Nanobody design against phosphoserine phosphatase SerB

The target was the phosphoserine phosphatase SerB from Lactobacillales, and the sequence used may represent one domain of the protein.

Target sequence: MKKVKGLLVMDVDSTLIMEEGIDLLGEEAGVGEQVASITERAMRGELDFEEALRERVALLKGLPETVLDTILGRIHFTPGAKELVAELHKRGYKVAVVSGGFHQTVDILAERLNLDYVKANHLEIINGKLTGRVLGE

The site centred on a helix bearing target residues His103, Asp107, Ile108, Glu111 and Arg112, and on the loops and short strand that follow it, from Asn114 to His122. Asp69 and Leu72 lay on a neighbouring helix.

The binder was a nanobody of 119 residues, numbered sequentially along its chain rather than by an antibody scheme.

Starting design: QVKLQESGGGLVQPGESLTLSCAVSVRIGTINGMGWYRQAPGKQREMVASIFKSGYENYLDSVKGRFTVSRDNTKNTVKLQMNSLKPEDTAIYYCNARIYRGSLSEQYWGQGTQVTVSS

Here is the predicted structure of the unmutated complex.
Amino acid sequence: MKKVKGLLVMDVDSTLIMEEGIDLLGEEAGVGEQVASITERAMRGELDFEEALRERVALLKGLPETVLDTILGRIHFTPGAKELVAELHKRGYKVAVVSGGFHQTVDILAERLNLDYVKANHLEIINGKLTGRVLGE
Amino acid sequence: QVKLQESGGGLVQPGESLTLSCAVSVRIGTINGMGWYRQAPGKQREMVASIFKSGYENYLDSVKGRFTVSRDNTKNTVKLQMNSLKPEDTAIYYCNARIYRGSLSEQYWGQGTQVTVSS
């Protein structure tokens, strides 16, 4: 049994995939400009990133859970991403990703890339619809 | 703390069917994904079929249409119905669960069950 040599920690959005997940959700909800405005305010220091996340997710309230499947179909892996992970595994590393996105989509992407660990947020989903809340931890 | 208990492997002839079953027990955490991977001698382990809490299903292309994954969230059981088995399906099949606690998710594995399709 091979020993693990180390742990490589990577970002997902704009690193292993070419898209930003929250932007895709905003487009599907018809609130892309509002999402961009909140992001811009956070970049100016008017909101911290946790506050910005909560405000952006609040705009998604009422979307059917199936929107998550829709955006998964729009995501493209950065060229070479699967091969990089495979090579790191061959060298005895485990690969973790940190994402500002949500386990509901990121864990599926992690399976596709054969990633070992995911750190992400949770979307609250009740009766098949997004509640507009992020569940902590 | 996490236990995965597999059953249902065996020796069959081409064209026959098998059902694999796995019970997943966890004291702390939420089971997000459950599924099946396989490893033939000298090959890397590959995902065969998986199903997430949302209902999202993934299948290896070569088994699509022949294999069906299902889960029972009350019992935390995942099953793999394998129909029209071929010699190429011969492998050790591992139950897999993706479990998150707080913001971190990670994978857990069963001990594996042998499936052999003799030509």

In this design, Phe52 and Tyr56 of CDR2 rested against the target helices, while CDR3 ran alongside the strand. Each round made one mutation in the running best and was compared with it. All structures and binding effects are model predictions, and experiments might show something different.

Round 1. Binder Asn58 to Val, in CDR2, raised computed binding and was carried forward. Asn had formed a hydrogen bond with target Glu111, whereas Val lay against target Arg112. Glu111 found a new hydrogen-bond partner in framework Tyr37 and closer contact with binder Ser50, although binder Tyr56 and Gln107 lost their bonds to the target. A small hydrophobic side chain may have suited the aliphatic stem of Arg112, but the rearrangement around Glu111 could also explain the gain.

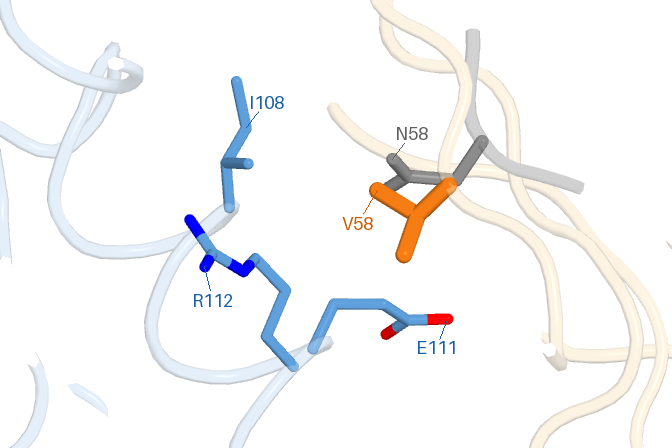
Binder Asn58 to Val is shown with the old side chain in gray, the new one in orange, and target Ile108, Glu111 and Arg112 in blue. Only one of the repeated predictions is pictured each time, with dashes for its possible hydrogen bonds; a bond that most other predictions lack is treated as absent in the text.

Round 2. Binder Gln107 to Arg, in CDR3, gave a better predicted binder, which became the running best. Gln had only grazed target Glu111, Leu115 and Asp116. Arg made a salt bridge with Asp116 and hydrogen bonds to Asn114 and the backbone of Leu115, and its own main chain paired with that of Asp116. The benefit probably came from tying this end of CDR3 to the target loop, through the side chain, the backbone or both.

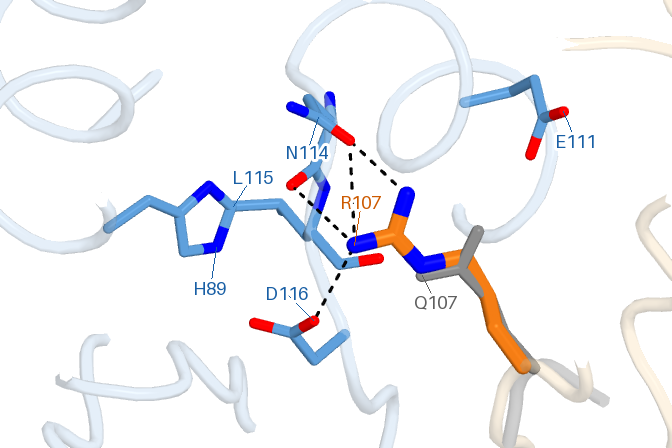
Binder Gln107 to Arg is shown with target Glu111, Asn114, Leu115 and Asp116.

Round 3. Binder Ser54 to Arg, in CDR2, left computed binding about level, and Ser was retained. Ser had made only a glancing contact with target Glu65. Arg reached target Glu65 and Leu68, formed a salt bridge with Asp69 and hydrogen-bonded to the backbone of Gln104. The charge suited this acidic patch, but the cost of desolvating and ordering a long side chain may have cancelled the benefit.

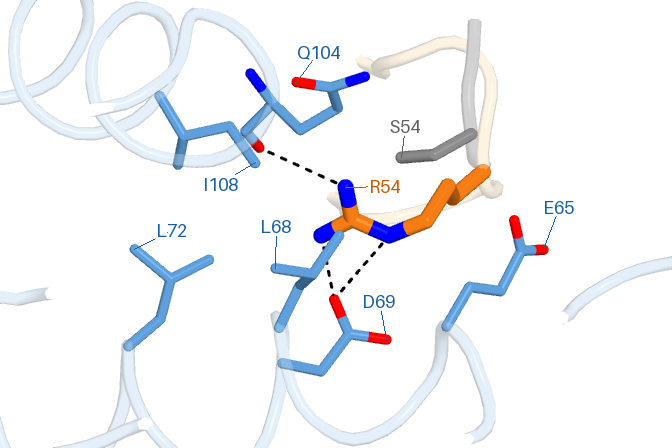
Binder Ser54 to Arg is shown with target Glu65, Leu68, Asp69 and Gln104.

Round 4. Binder Ser105 to Lys, in CDR3, had a strongly negative predicted effect and was dropped. Ser had hydrogen-bonded to target Asp107 while its main chain paired with target Val118. The Lys variant could not be placed on the target with confidence, so its contacts were unknown. A plausible inference was that a long side chain did not fit where CDR3 lay so close to the target, even with an acidic residue nearby.

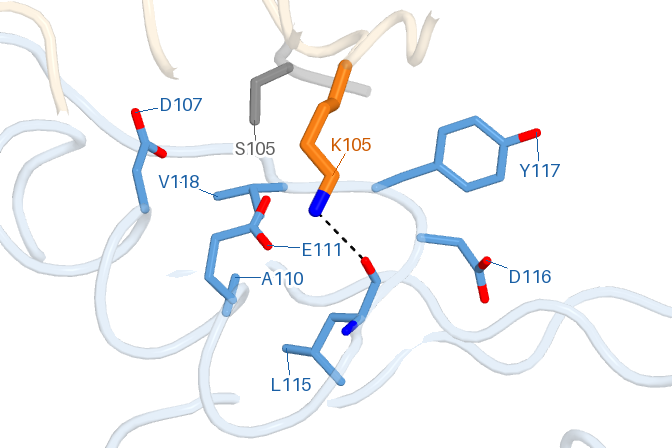
Binder Ser105 to Lys is shown with target Asp107, Ala110, Tyr117 and Val118.

Round 5. Binder Ser54 to Asn was predicted to be harmless but no real help, so the running best stood. In place of the faint contact between Ser and target Glu65, Asn offered a hydrogen bond to target Asp69. Neither a charged nor a neutral partner for Asp69 had made a difference, suggesting that polar contacts here were worth little more than contacts with water.

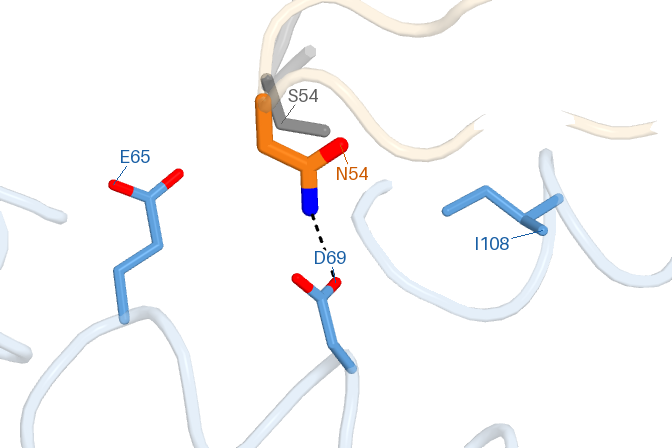
Binder Ser54 to Asn is shown with target Glu65, Asp69 and Ile108.

Round 6. With binder Tyr100 to Leu, in CDR3, computed binding went up, and the mutation was kept. Tyr had leaned on target His122 alone, while Leu touched both His122 and target His103. Binder Leu104 also came into contact with target Lys119, though binder Arg98 lost touch with target Ala110. The smaller, branched side chain seemed to fit the two histidines better than the aromatic ring had, perhaps letting the loop settle.

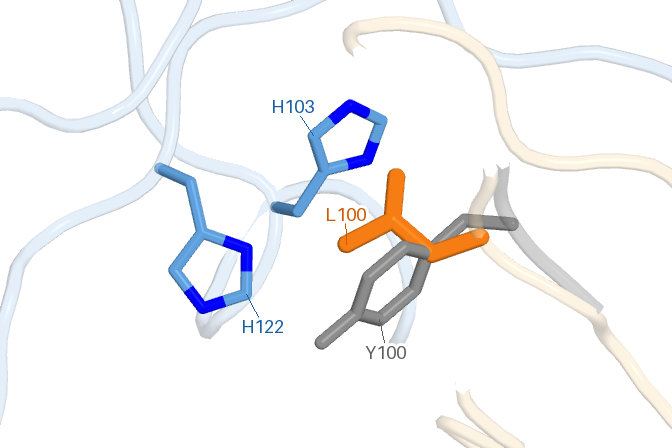
Binder Tyr100 to Leu is shown with target His103 and His122.

Round 7. Binder Ser103 to Arg, in CDR3, was about equal by the score and was not adopted. The hydrogen bond from Ser to target Lys119 gave way to simple packing, and binder Leu104 lost its contact with that lysine. The main chain at the mutated position kept its hydrogen bonds to target His103 and Ala120. Those bonds probably mattered more than the side chain, since even a positive charge beside Lys119 was tolerated.

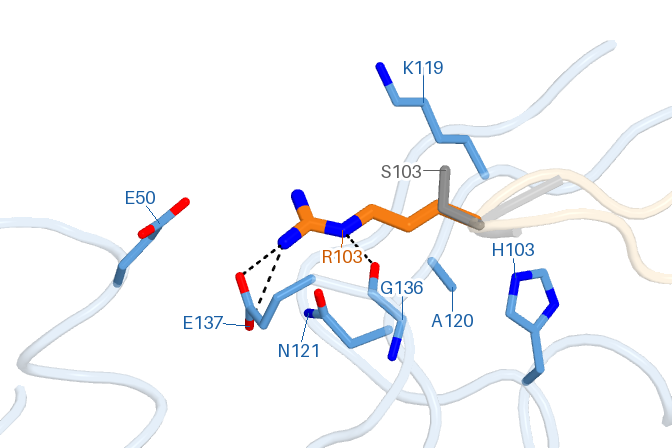
Binder Ser103 to Arg is shown with target His103, Lys119, Ala120 and Glu137.

Round 8. Binder Arg98 to Asp, in CDR3, produced a far poorer predicted binder and was discarded. Arg had lain against target Asp107, formed a salt bridge with Glu111 and hydrogen-bonded to the backbone of Leu115. Asp did none of this and placed a negative charge close to Glu111. Binder Tyr37 also lost its bond to the Glu111 side chain, and binder Arg107 its salt bridge with target Asp116. Replacing attraction with repulsion likely unsettled the centre of the interface.

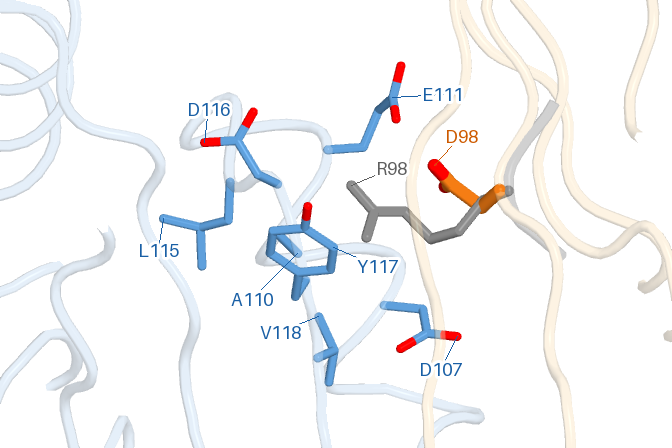
Binder Arg98 to Asp is shown with target Asp107, Glu111, Leu115 and Asp116.

Round 9. Binder Arg98 to Tyr was inferior by the score, so Arg stayed. Tyr preserved the hydrogen bond to the backbone of target Leu115 and rested against Ala110 and Glu111, while framework Tyr37 and Met47 picked up contacts. The salt bridge with Glu111 and the contact with target Asp107 were gone, however. Bulk and a hydrogen bond apparently could not stand in for positive charge beside these acidic residues.

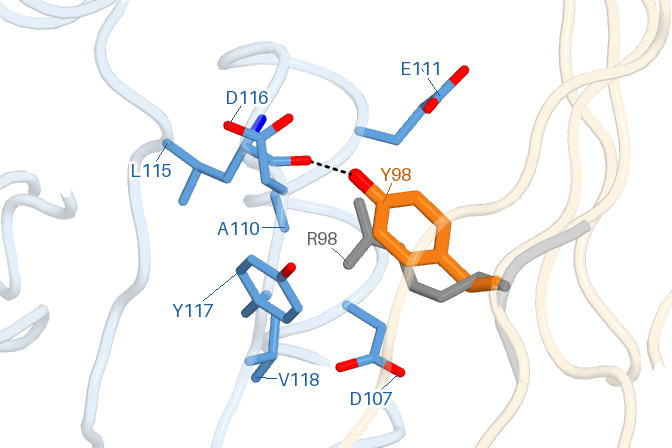
Binder Arg98 to Tyr is shown with target Asp107, Ala110, Glu111 and Leu115.

Round 10. Binder Arg107 to Ala had a roughly neutral predicted effect, and the running best kept Arg. Ala gave up the salt bridge with target Asp116 and the hydrogen bonds to Asn114 and Leu115, but its main chain paired with Asp116. Elsewhere, binder Tyr37 shifted its bond to the backbone of target Glu111, and binder Asn96 bonded to that glutamate. The Arg side chain thus seemed dispensable, and the gain in round 2 may have owed more to backbone placement.

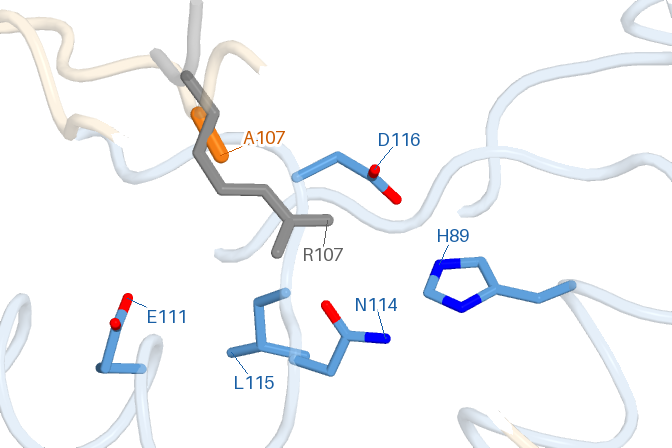
Binder Arg107 to Ala is shown with target Glu111, Asn114, Leu115 and Asp116.

Round 11. After binder Arg107 to Thr, computed binding was essentially unchanged, and the mutation was set aside. Thr lacked the salt bridge and side-chain hydrogen bonds of Arg, but touched target Asp116 and paired with its backbone. That pairing had appeared with Arg, Ala and Thr but not with Gln, making it a plausible common factor. The contacts did not explain why Gln had missed it.

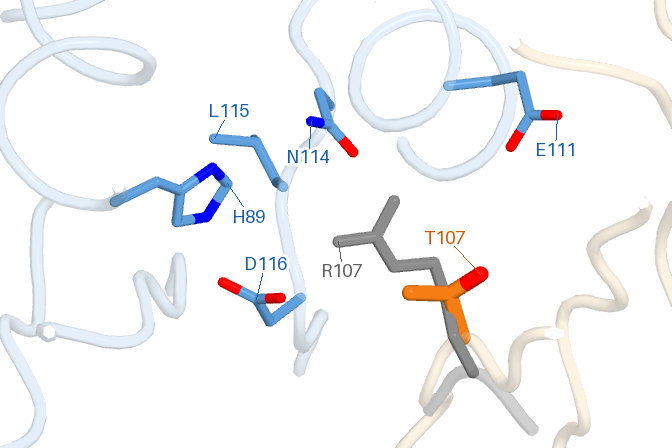
Binder Arg107 to Thr is shown with target His89, Asn114, Leu115 and Asp116.

Round 12. Binder Asn32 to Asp, in CDR1, gave neither a better nor a poorer predicted binder and was not kept. Asn had hydrogen-bonded to target Asp107, whereas Asp merely sat against it, bringing like charges together. Such a pairing would normally be unfavorable, and the contacts did not account for the lack of a penalty.

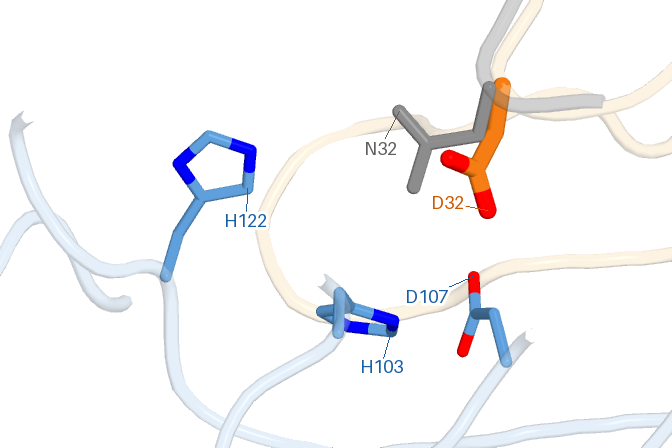
Binder Asn32 to Asp is shown with target His103, Asp107 and His122.

Round 13. Binder Ser103 to Glu hardly moved computed binding, so Ser remained. Glu turned the hydrogen bond with target Lys119 into a salt bridge, while binder Leu104 lost contact with that lysine. The main-chain bonds to target His103 and Ala120 again persisted. With neutral, positive and negative side chains performing alike, this position appeared to contribute through its backbone.

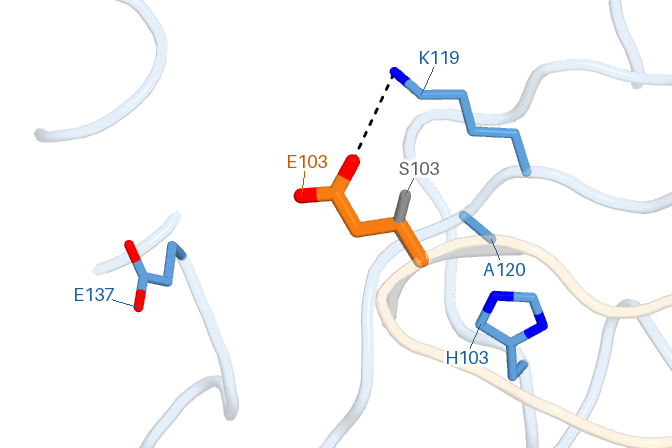
Binder Ser103 to Glu is shown with target His103, Lys119, Ala120 and Glu137.

Round 14. Binder Val58 to Ile was predicted to be harmless without being helpful, and Val was retained. Val had touched target Arg112, and the slightly larger Ile reached target Glu111 as well, while binder Ser50 lost its hydrogen bond to Glu111. The changes may have offset each other, and either branched hydrophobic residue seemed to suit the position.

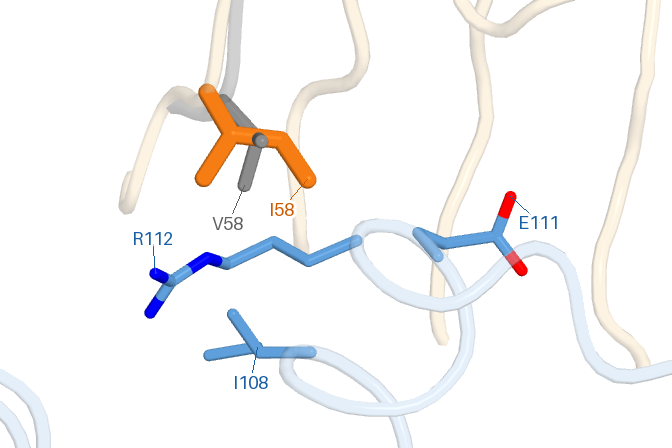
Binder Val58 to Ile is shown with target Ile108, Glu111 and Arg112.

Round 15. Binder Arg98 to Leu lowered computed binding and was rejected. Leu kept the contact with target Asp107 but could form neither the salt bridge with Glu111 nor the hydrogen bond to Leu115. Binder Arg107 traded its salt bridge with target Asp116 for one with Glu111, which did not make up the loss. Every replacement for Arg98 had removed its charge pairing with Glu111, the likeliest shared cause of the declines.

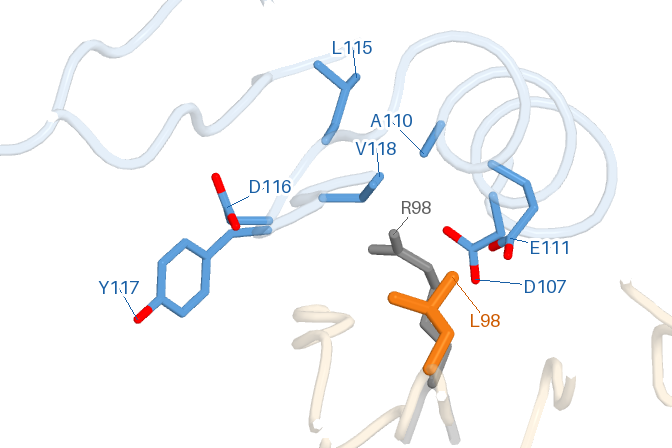
Binder Arg98 to Leu is shown with target Asp107, Glu111, Leu115 and Asp116.

Round 16. For binder Leu104 to Val, in CDR3, the predicted effect was negligible, and the running best was unchanged. Val lay against target Lys119 just as Leu had. The shorter side chain was apparently enough for this modest contact.

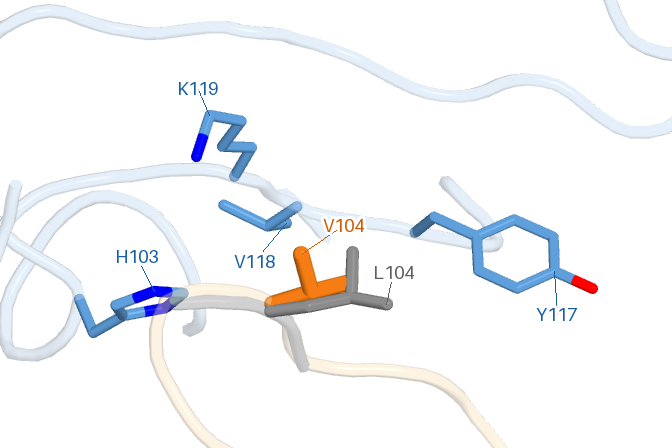
Binder Leu104 to Val is shown with target Tyr117, Val118 and Lys119.

Round 17. Binder Leu104 to Trp was neither superior nor inferior by the score, and Leu stayed. Where Leu had touched only target Lys119, the indole ring spread across Tyr117, Val118 and Lys119, while binder Ser50 lost its bond to target Glu111. The position evidently had room for side chains of very different sizes, but covering more of the strand brought no net benefit.

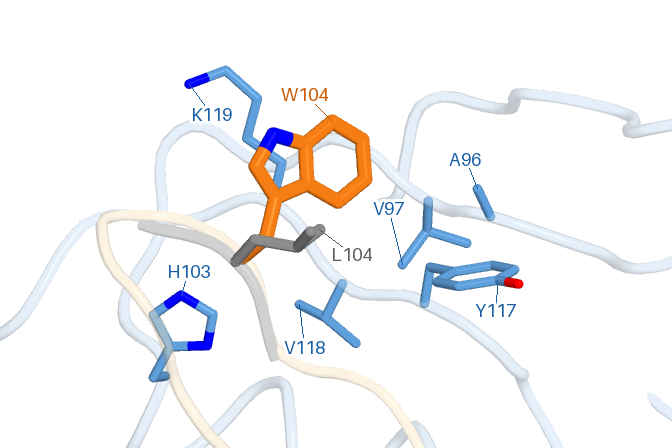
Binder Leu104 to Trp is shown with target Tyr117, Val118 and Lys119.

The overall best was the design from round 6, carrying Asn58 to Val, Gln107 to Arg and Tyr100 to Leu. It was a far better predicted binder than the starting design, and its interface was modelled with confidence.

Final design: QVKLQESGGGLVQPGESLTLSCAVSVRIGTINGMGWYRQAPGKQREMVASIFKSGYEVYLDSVKGRFTVSRDNTKNTVKLQMNSLKPEDTAIYYCNARILRGSLSERYWGQGTQVTVSS

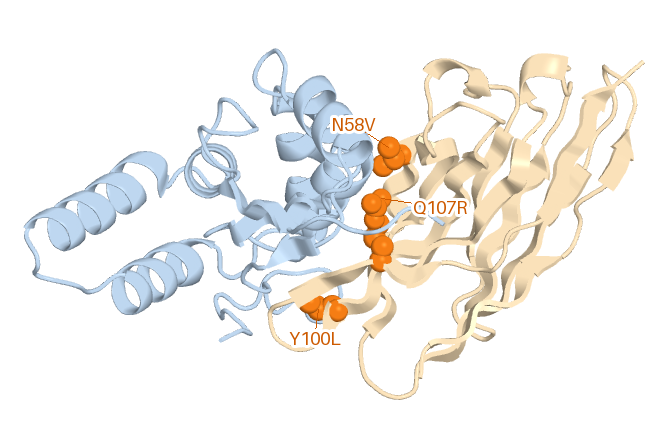
The whole final complex is shown with the target in pale blue, the binder in pale orange and the side chains that differ from the start as orange spheres.

Overall, the predictions favored a binder that met the acidic helix with a well-placed positive charge and held CDR3 against the target backbone. Binder Arg98, paired with target Glu111, was the clearest requirement. Binder position 105 favored the small, polar Ser beside target Asp107, though Lys was the only alternative tried. Branched hydrophobic side chains suited binder position 58 (Val or Ile, against target Arg112) and position 100 (Leu, against target His103 and His122). Binder Phe52 and Tyr56 covered target Ile108 and its neighbours, but their importance went untested.

At binder positions 103 and 107, the predictions seemed to favor backbone pairing with target Ala120 and Asp116 over any particular side chain, with Arg, Ala or Thr serving at 107. Binder positions 32, 54 and 104 tolerated the changes tried, and extra contacts at the latter two earned nothing. The choices to avoid were an uncharged or, above all, acidic residue at binder position 98, and a long side chain such as Lys at position 105.